# Mutating a minibinder against a Caenispirillum thioesterase domain-containing protein

The target was a thioesterase domain-containing protein from Caenispirillum, possibly a single domain of it.

Target sequence: MSAITLPEFQKIIEADAPFVPVFGIETVSIGTGEATLRIAQRHDLLRGPNRDRMAEPVLMALADLTLYAVVLSHVGPVALAVTTSMSVDVVDTPGASSVVAHGRTLKAGKRLVVAGVRITAEDDGRPIANCTGTYSIPPARL

Starting binder sequence: PPVTVVFKGNTITVRGPMERNLSLLVTLAAAPEFSEEVRERLERAVRARRLSLEALGITVRYE

Predicted starting complex, target first:
């Protein structure tokens, strides 16, 4: 099944990713090749005159951690996987809604995982951002 | 190995081996888009760990 549990992943990112408590990133679920993370509605992460646009770096952080969870679901609780490339396209604002990131494996190889993340508004499911990322897995001494 | 993070319009791209959450932390702390309170918390975490974009080989661009 998944090579990492939800509590294991949450503890890792809380320890190794100090921006997690700053943004309030929460792990909702982890399955094999799947992960769901979220950021609860936070006024202080919103920008613009209407305070409805989430700062792009927050969305980047959410997407990257979601991809990381997807990768660890295949390889377990190791800190060896590295991002090789990632692209995030922001397409809407969450307004007053929390955001939810859903990650899925697109291709899992020996040394490479390609995954996608959809970020949606929790209230109505509208797309907020879309992400594709590639992660390299170093040759293991497993 | 150099890492490039580019913020352009509604797109963010990352190229290169961004090894760890600490590299992401430093990248986030360099972003101008946060409230003063959020930025101070990020910067404190960066300082506590003695990190920098230069030391990690990260270039952040806003286009």
């Amino acid at each position: 099944m998944s090579a990492i549990t939800l509590p294991e992943f949450q503890k890792i990112i809380e320890a190794d990713a100090p921006f997690v408590p700053v943004f309030g990133i929460e792990t909702v679920s982890i399955g094999t090749g799947e992960a769901t993370l979220r950021i609860a509605q936070r006024h202080d992460l919103l920008r613009g005159p209407n305070r409805d646009r989430m700062a792009e770096p927050v969305l980047m952080a959410l997407a990257d951690l979601t991809l990381y969870a997807v990768v660890l679901s295949h390889v377990g609780p190791v800190a060896l996987a590295v991002t090789t490339s990632m692209s995030v396209d922001v397409v809407d604002t969450p307004g007053a809604s929390s955001v939810v990131a859903h990650g899925r494996t697109l291709k899992a190889g020996k040394r490479l995982v390609v995954a996608g993340v959809r970020i949606t508004a929790e209230d109505d499911g509208r797309p907020i951002a879309n992400c594709t990322g590639t992660y390299s897995i170093p040759p293991a001494r497993l | 190995p150099p890492v490039t993070v580019v913020f352009k319009g509604n797109t963010i791209t990352v190229r290169g081996p961004m090894e760890r959450n600490l590299s992401l932390l430093v990248t986030l702390a360099a972003a101008p888009e946060f409230s003063e309170e959020v930025r101070e918390r990020l910067e404190r975490a960066v300082r506590a760990r003695r990190l920098s974009l230069e030391a990690l080989g990260i270039t952040v661009r806003y286009e």

All structures and outcomes here were computed, with each effect judged by comparing predicted interfaces, and none was measured.

1. The binder with R41D was a weaker predicted hit than the starting design, the first incumbent. Binder R41 had packed against target V22, despite lying near the like charge of target R42. Aspartate might have relieved that repulsion, but the model could no longer place the binder reliably. The long arginine side chain may have mattered more than the unfavorable charge.

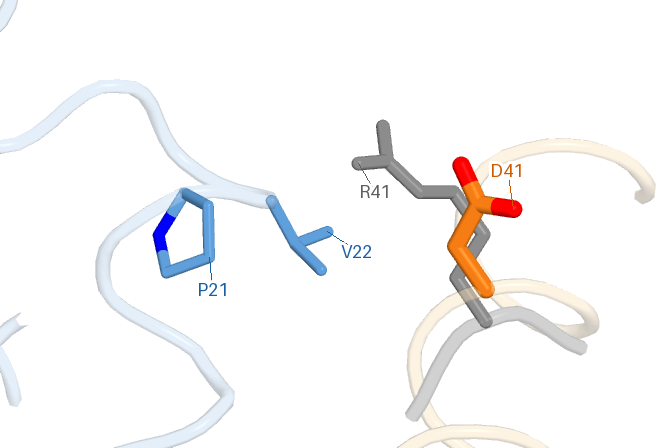
R41D is shown near target P21 and V22, with the old side chain gray, the new one orange and target residues blue. In every panel, a dashed line is a polar contact in that particular model; the text counts only contacts that most of the models share.

2. The next mutation was A30D, and predicted binding held about level. Binder A30, in the first helix, had no consistent target contact. The aspartate formed a salt bridge with target R47 but also approached the negative charge of target E56, so attraction and repulsion may have cancelled. The incumbent stayed.

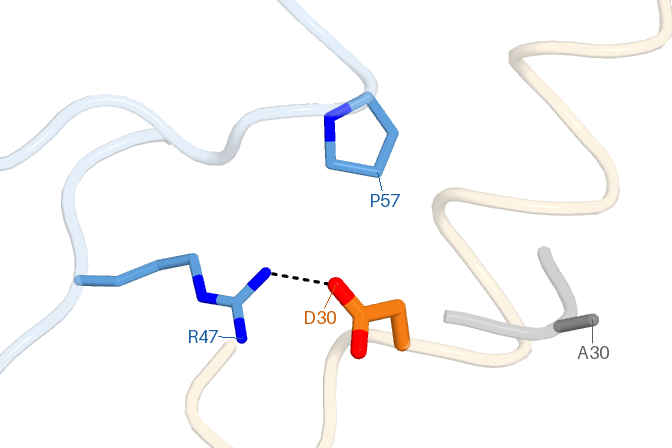
A30D is shown with target R47 and P57, the old binder laid onto the new pose.

3. As a variant of the incumbent, the candidate with N21F, S23P and T27I was predicted to be a far stronger binder. Binder N21, in the loop before the first helix, had touched target D16 and A17. Phenylalanine kept both and reached target I13, L65 and Y68, a largely nonpolar patch suited to an aromatic ring. Binder I27 packed against target P57, whereas threonine had only grazed target M60, and position 23 made no lasting contact before or after. F21 looked the likeliest contributor, but this candidate could not separate the mutations. All three were carried forward.

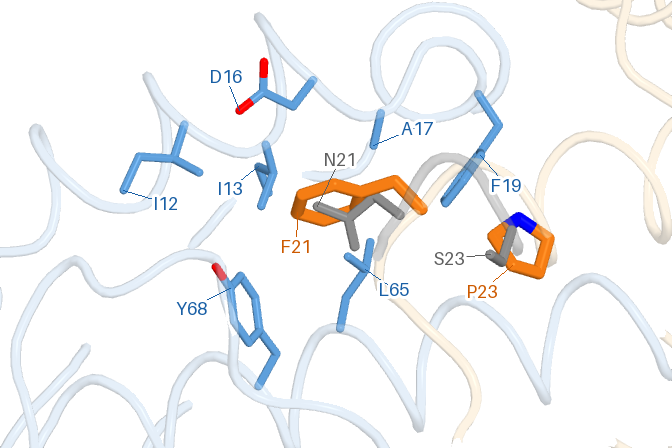
N21F and S23P are shown with target I12, I13, D16, A17, F19, L65 and Y68.

4. With Y62R, predicted binding improved. Binder Y62, on the last strand, had made no regular contact, and arginine merely brushed target P57. Elsewhere, binder L28 traded target V58 for A61, and a few other contacts came and went. These changes did not clearly explain the gain. The candidate became the incumbent.

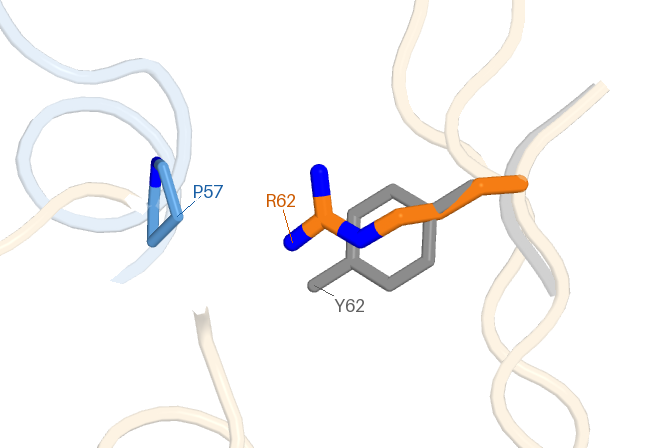
Y62R is shown beside target P57.

5. For the R49I variant, predicted affinity fell far below the incumbent's. Binder R49, in the second helix, had only skimmed target P18, yet with isoleucine the model found no dependable binding arrangement. So faint a contact could not account for the loss, and an effect on the binder's own fold was one possibility.

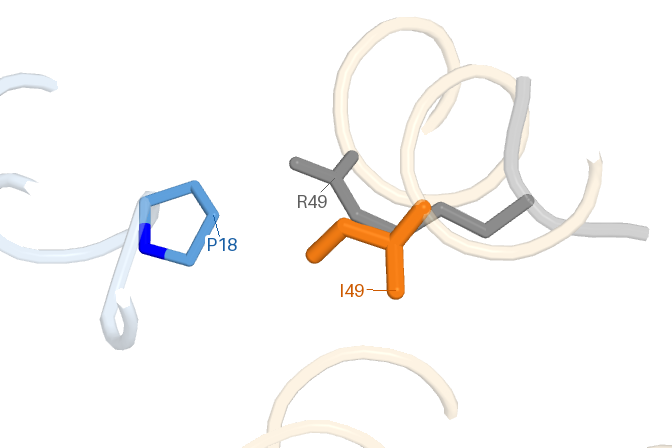
R49I is shown near target P18.

6. Here F7L sharply lowered predicted binding. Binder F7, on the first strand, had rested against target P57 and M60, while leucine held neither. Binder I12, T13 and M18 also lost their packing on target V88, S87 and T83. The larger ring probably bridged a gap that leucine could not, helping to seat the neighboring strand.

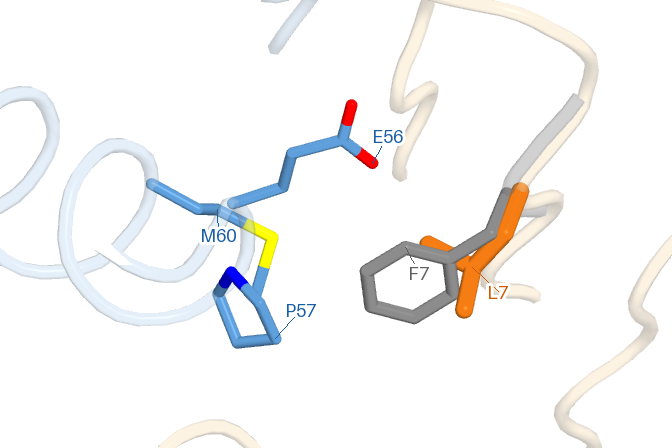
F7L is shown with target E56, P57 and M60.

7. The binder with L24K, L25M and A45H was a much weaker predicted hit than the incumbent. Binder L24, in the first helix, had packed against target F19, M60, A61 and D64. Lysine kept only D64, with which it formed a salt bridge. Binder M25 still touched target P18 and F19, and binder H45 still touched P18. Exchanging nonpolar packing for one ion pair was a plausible cause, although none of the mutations was tested alone.

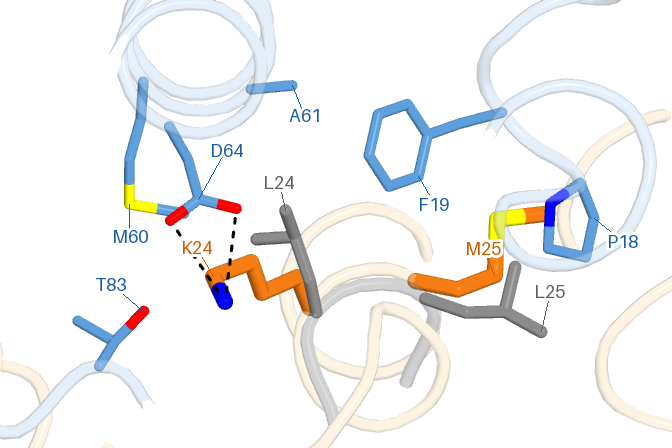
L24K and L25M are shown with target P18, F19, M60, A61, D64 and T83.

8. Next came R20L, L28D and R41F together, and predicted binding worsened greatly. Binder R20 had made a salt bridge to target D64, hydrogen-bonded to target T83 and packed against target Y68 and Y135. Binder L28 had nestled among target F19, F23, P57 and A61, while binder R41 lay against target V22. The variant yielded no trustworthy complex. Leucine could not supply arginine's polar bonds, and aspartate is costly to bury among nonpolar groups, but the blame could not be divided among the three.

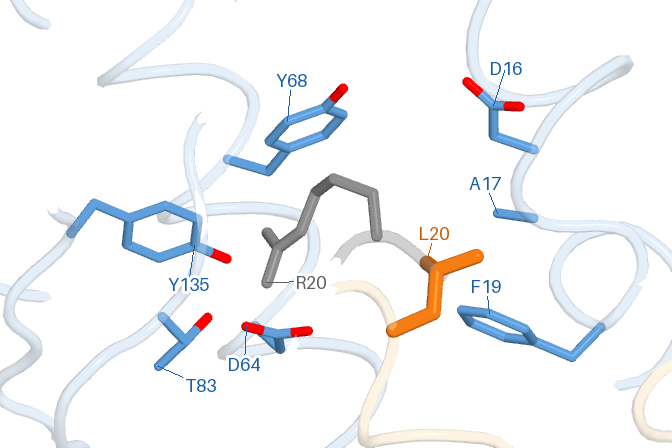
R20L is shown with target D16, A17, F19, D64, Y68, T83 and Y135.

9. As a variant of the incumbent, F21M was predicted to be a far weaker binder. Methionine retained target D16, A17 and Y68 but gave up the ring's contacts with target I13, F19 and L65. Binder E33 also lost its packing on target R47 and P57. This single mutation suggested that the site needed the breadth of a ring, which a flexible nonpolar chain could not provide.

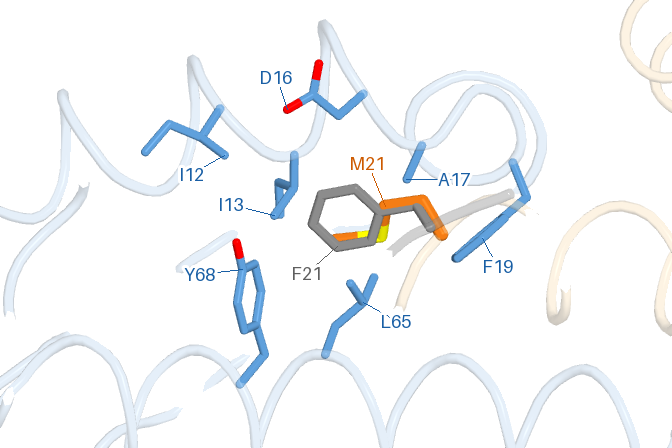
F21M is shown with target I12, I13, D16, A17, F19, L65 and Y68.

10. Predicted binding with V14N worsened markedly. Binder V14, on the second strand, had paired with target M86 through a backbone hydrogen bond and packed against it. With asparagine, the binder's placement became uncertain. Valine favors strands and suits a methionine neighbor, whereas asparagine is polar and a poorer strand former, so both roles may have suffered.

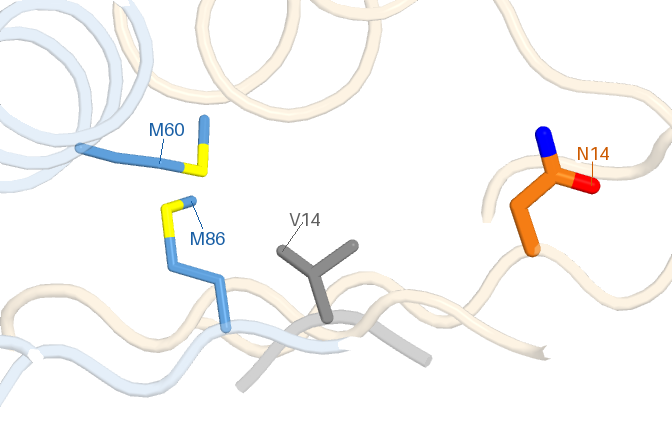
V14N is shown with target M60 and M86, the variant laid onto the earlier design's pose.

11. For the variant with M18I, L24Y and F34T, predicted affinity dropped steeply. Binder M18, in the loop after the second strand, had packed on target T83 and hydrogen-bonded to its backbone, but isoleucine only grazed target V82 and T83. Binder Y24 kept most of leucine's partners, losing target M60. Binder T34, in the loop between the helices, held none of phenylalanine's contacts with target F23, P57 and V58. With packing lost at all three sites, no single cause stood out.

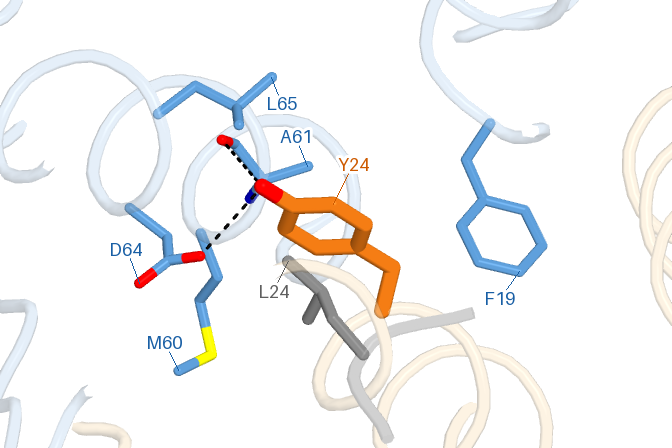
L24Y is shown with target F19, M60, A61, D64 and L65.

12. Here M18H lowered predicted binding. Histidine hydrogen-bonded to target D64 in place of methionine's backbone bond and packing at target T83, and the binder shifted. Binder P23 came against target F19, M60 and A61, while binder N10 and I12 lost their packing on target V90 and V88. The new contacts apparently did not repay the loosening along the strand.

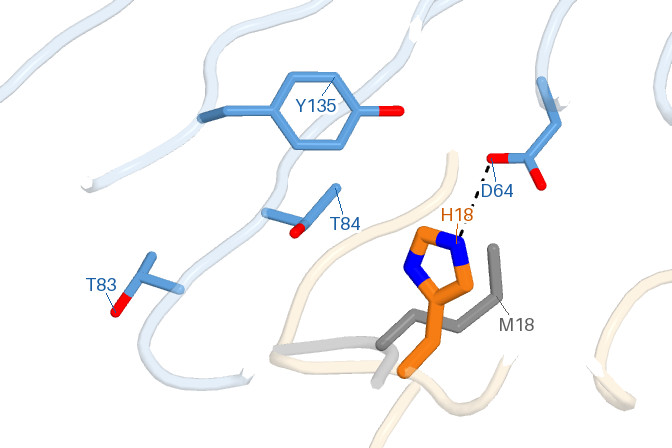
M18H is shown with target D64, T83, T84 and Y135.

13. The binder with V3I, F34L and A55G was a far weaker predicted hit than the incumbent. Binder positions 3 and 55 had no persistent target contact in either form. Binder L34 kept target F23 but let go of P57 and V58, and binder F7 also lost target P57. Glycine could have loosened the binder's fold, but these contacts did not show which mutation was responsible.

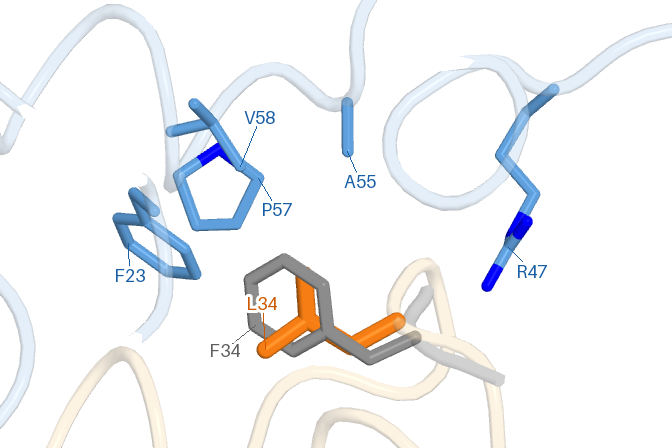
F34L is shown with target F23, R47, A55, P57 and V58.

14. The mutation S35L followed, and predicted binding worsened considerably. Binder S35, just before the second helix, had scarcely touched target D44. Leucine packed against target D44 and R51, both charged and poor partners for a nonpolar side chain. Binder R20 gained a salt bridge to target D16, while binder I12 lost its packing on target V88. Serine often caps the start of a helix, so it may also have served the fold.

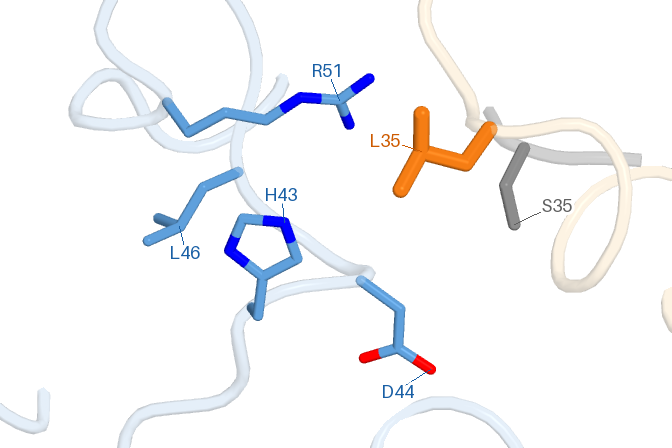
S35L is shown with target H43, D44, L46 and R51.

15. As a variant of the incumbent, the candidate with L25P, E33D and V38I was expected to bind far more weakly. Proline lost binder L25's contacts with target P18 and F19, and neighboring binder L24 lost target M60 and A61. Binder D33 formed a salt bridge with target R47 but gave up target A55 and P57, while binder I38 added target V22 to its D44 contact. Proline tends to distort a helix, making it the leading suspect, though it was not isolated.

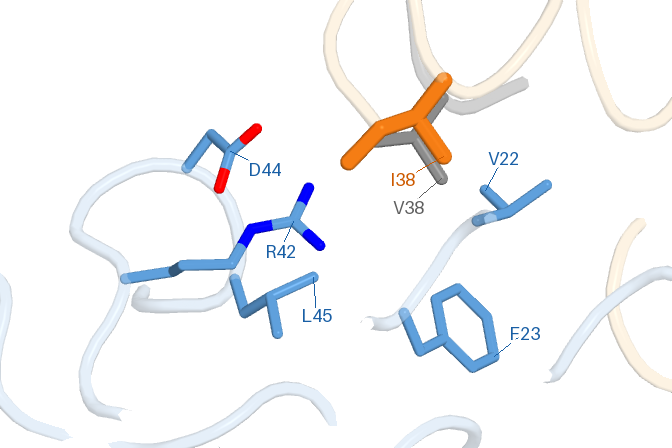
V38I is shown with target V22, F23, R42, D44 and L45.

16. With M18Q, predicted binding worsened greatly. Glutamine hydrogen-bonded to target T84 but lost methionine's backbone bond and packing at target T83. Binder N10, I12 and T13 also lost packing along the target strand. Like isoleucine and histidine, it failed to keep the T83 bond, suggesting that methionine's unbranched, nonpolar chain helped position this loop.

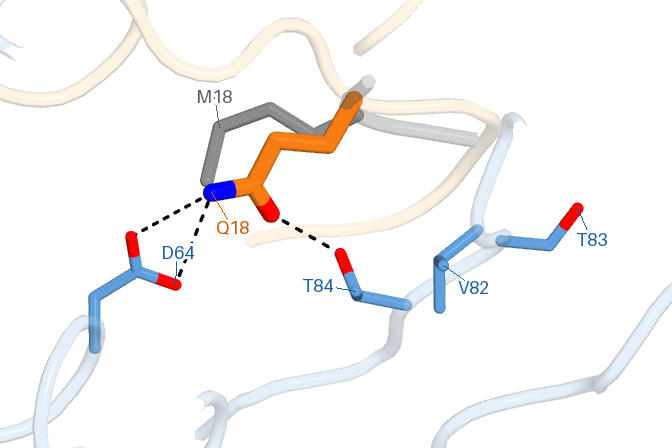
M18Q is shown with target D64, V82, T83 and T84.

17. For the F34L variant, predicted affinity rose above the incumbent's. Leucine again kept target F23 and released P57 and V58. Binder V38 now also packed on target F23, and binder E33 no longer sat near the like charge of target E56. The smaller side chain may have let this region settle more comfortably. Since F34L helped alone, the loss in candidate 13 probably came from V3I, A55G or the combination. This mutation was kept.

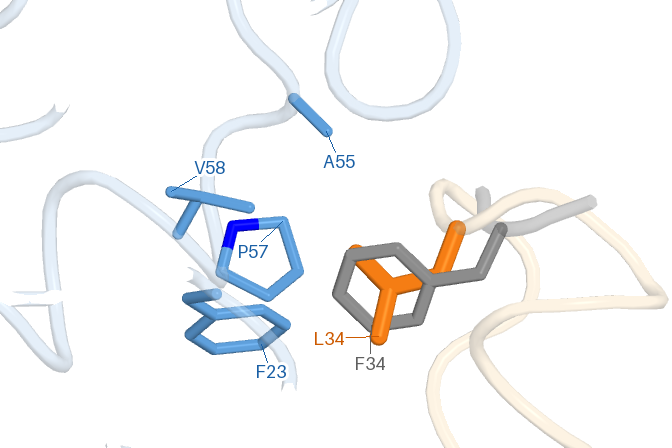
F34L is shown with target F23, A55, P57 and V58.

Candidate 17 was the best design overall, carrying N21F, S23P, T27I, F34L and Y62R. It was predicted to bind far better than the starting design, with a confidently modelled interface.

Final binder sequence: PPVTVVFKGNTITVRGPMERFLPLLVILAAAPELSEEVRERLERAVRARRLSLEALGITVRRE

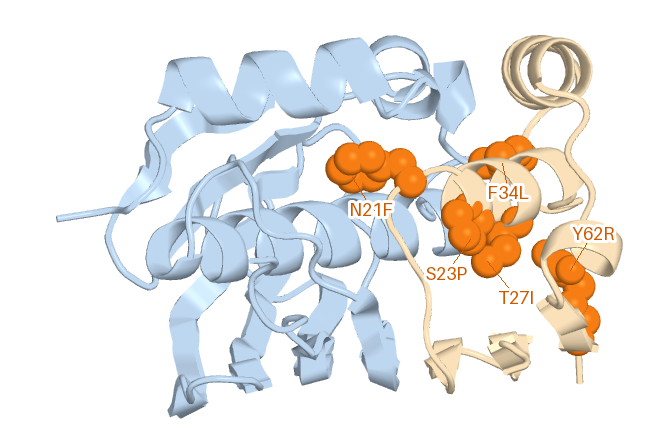
The final complex is shown with the target pale blue, the binder pale orange and the side chains that differ from the start as orange spheres.

The predictions favored a binder that paired with the target's strand and laid nonpolar side chains across its helices. Binder N10, I12, V14, G16 and M18 made backbone hydrogen bonds to target V90, V88, M86, T84 and T83, respectively. Valine was preferred to asparagine at binder position 14, and methionine to every replacement tried at 18.

Aromatic rings were favored at binder position 7, against target P57 and M60, and at 21, against target F19, L65 and Y68. Binder leucines 24, 25, 28 and 42 covered the surface formed by target P18, F19, V22, F23, P57 and A61, although none was mutated alone. At binder position 34, leucine against target F23 did better than phenylalanine. Arginine was preferred at binder positions 41, 49 and 62, for reasons the contacts left partly unexplained.

The predictions argued against replacing the rings at binder positions 7 and 21 with slimmer side chains, or putting leucine beside the charged target residues at binder position 35. Less directly, they discouraged charges at binder positions 24 and 28 and proline at 25. New salt bridges and hydrogen bonds did not compensate when existing packing or strand pairing was lost.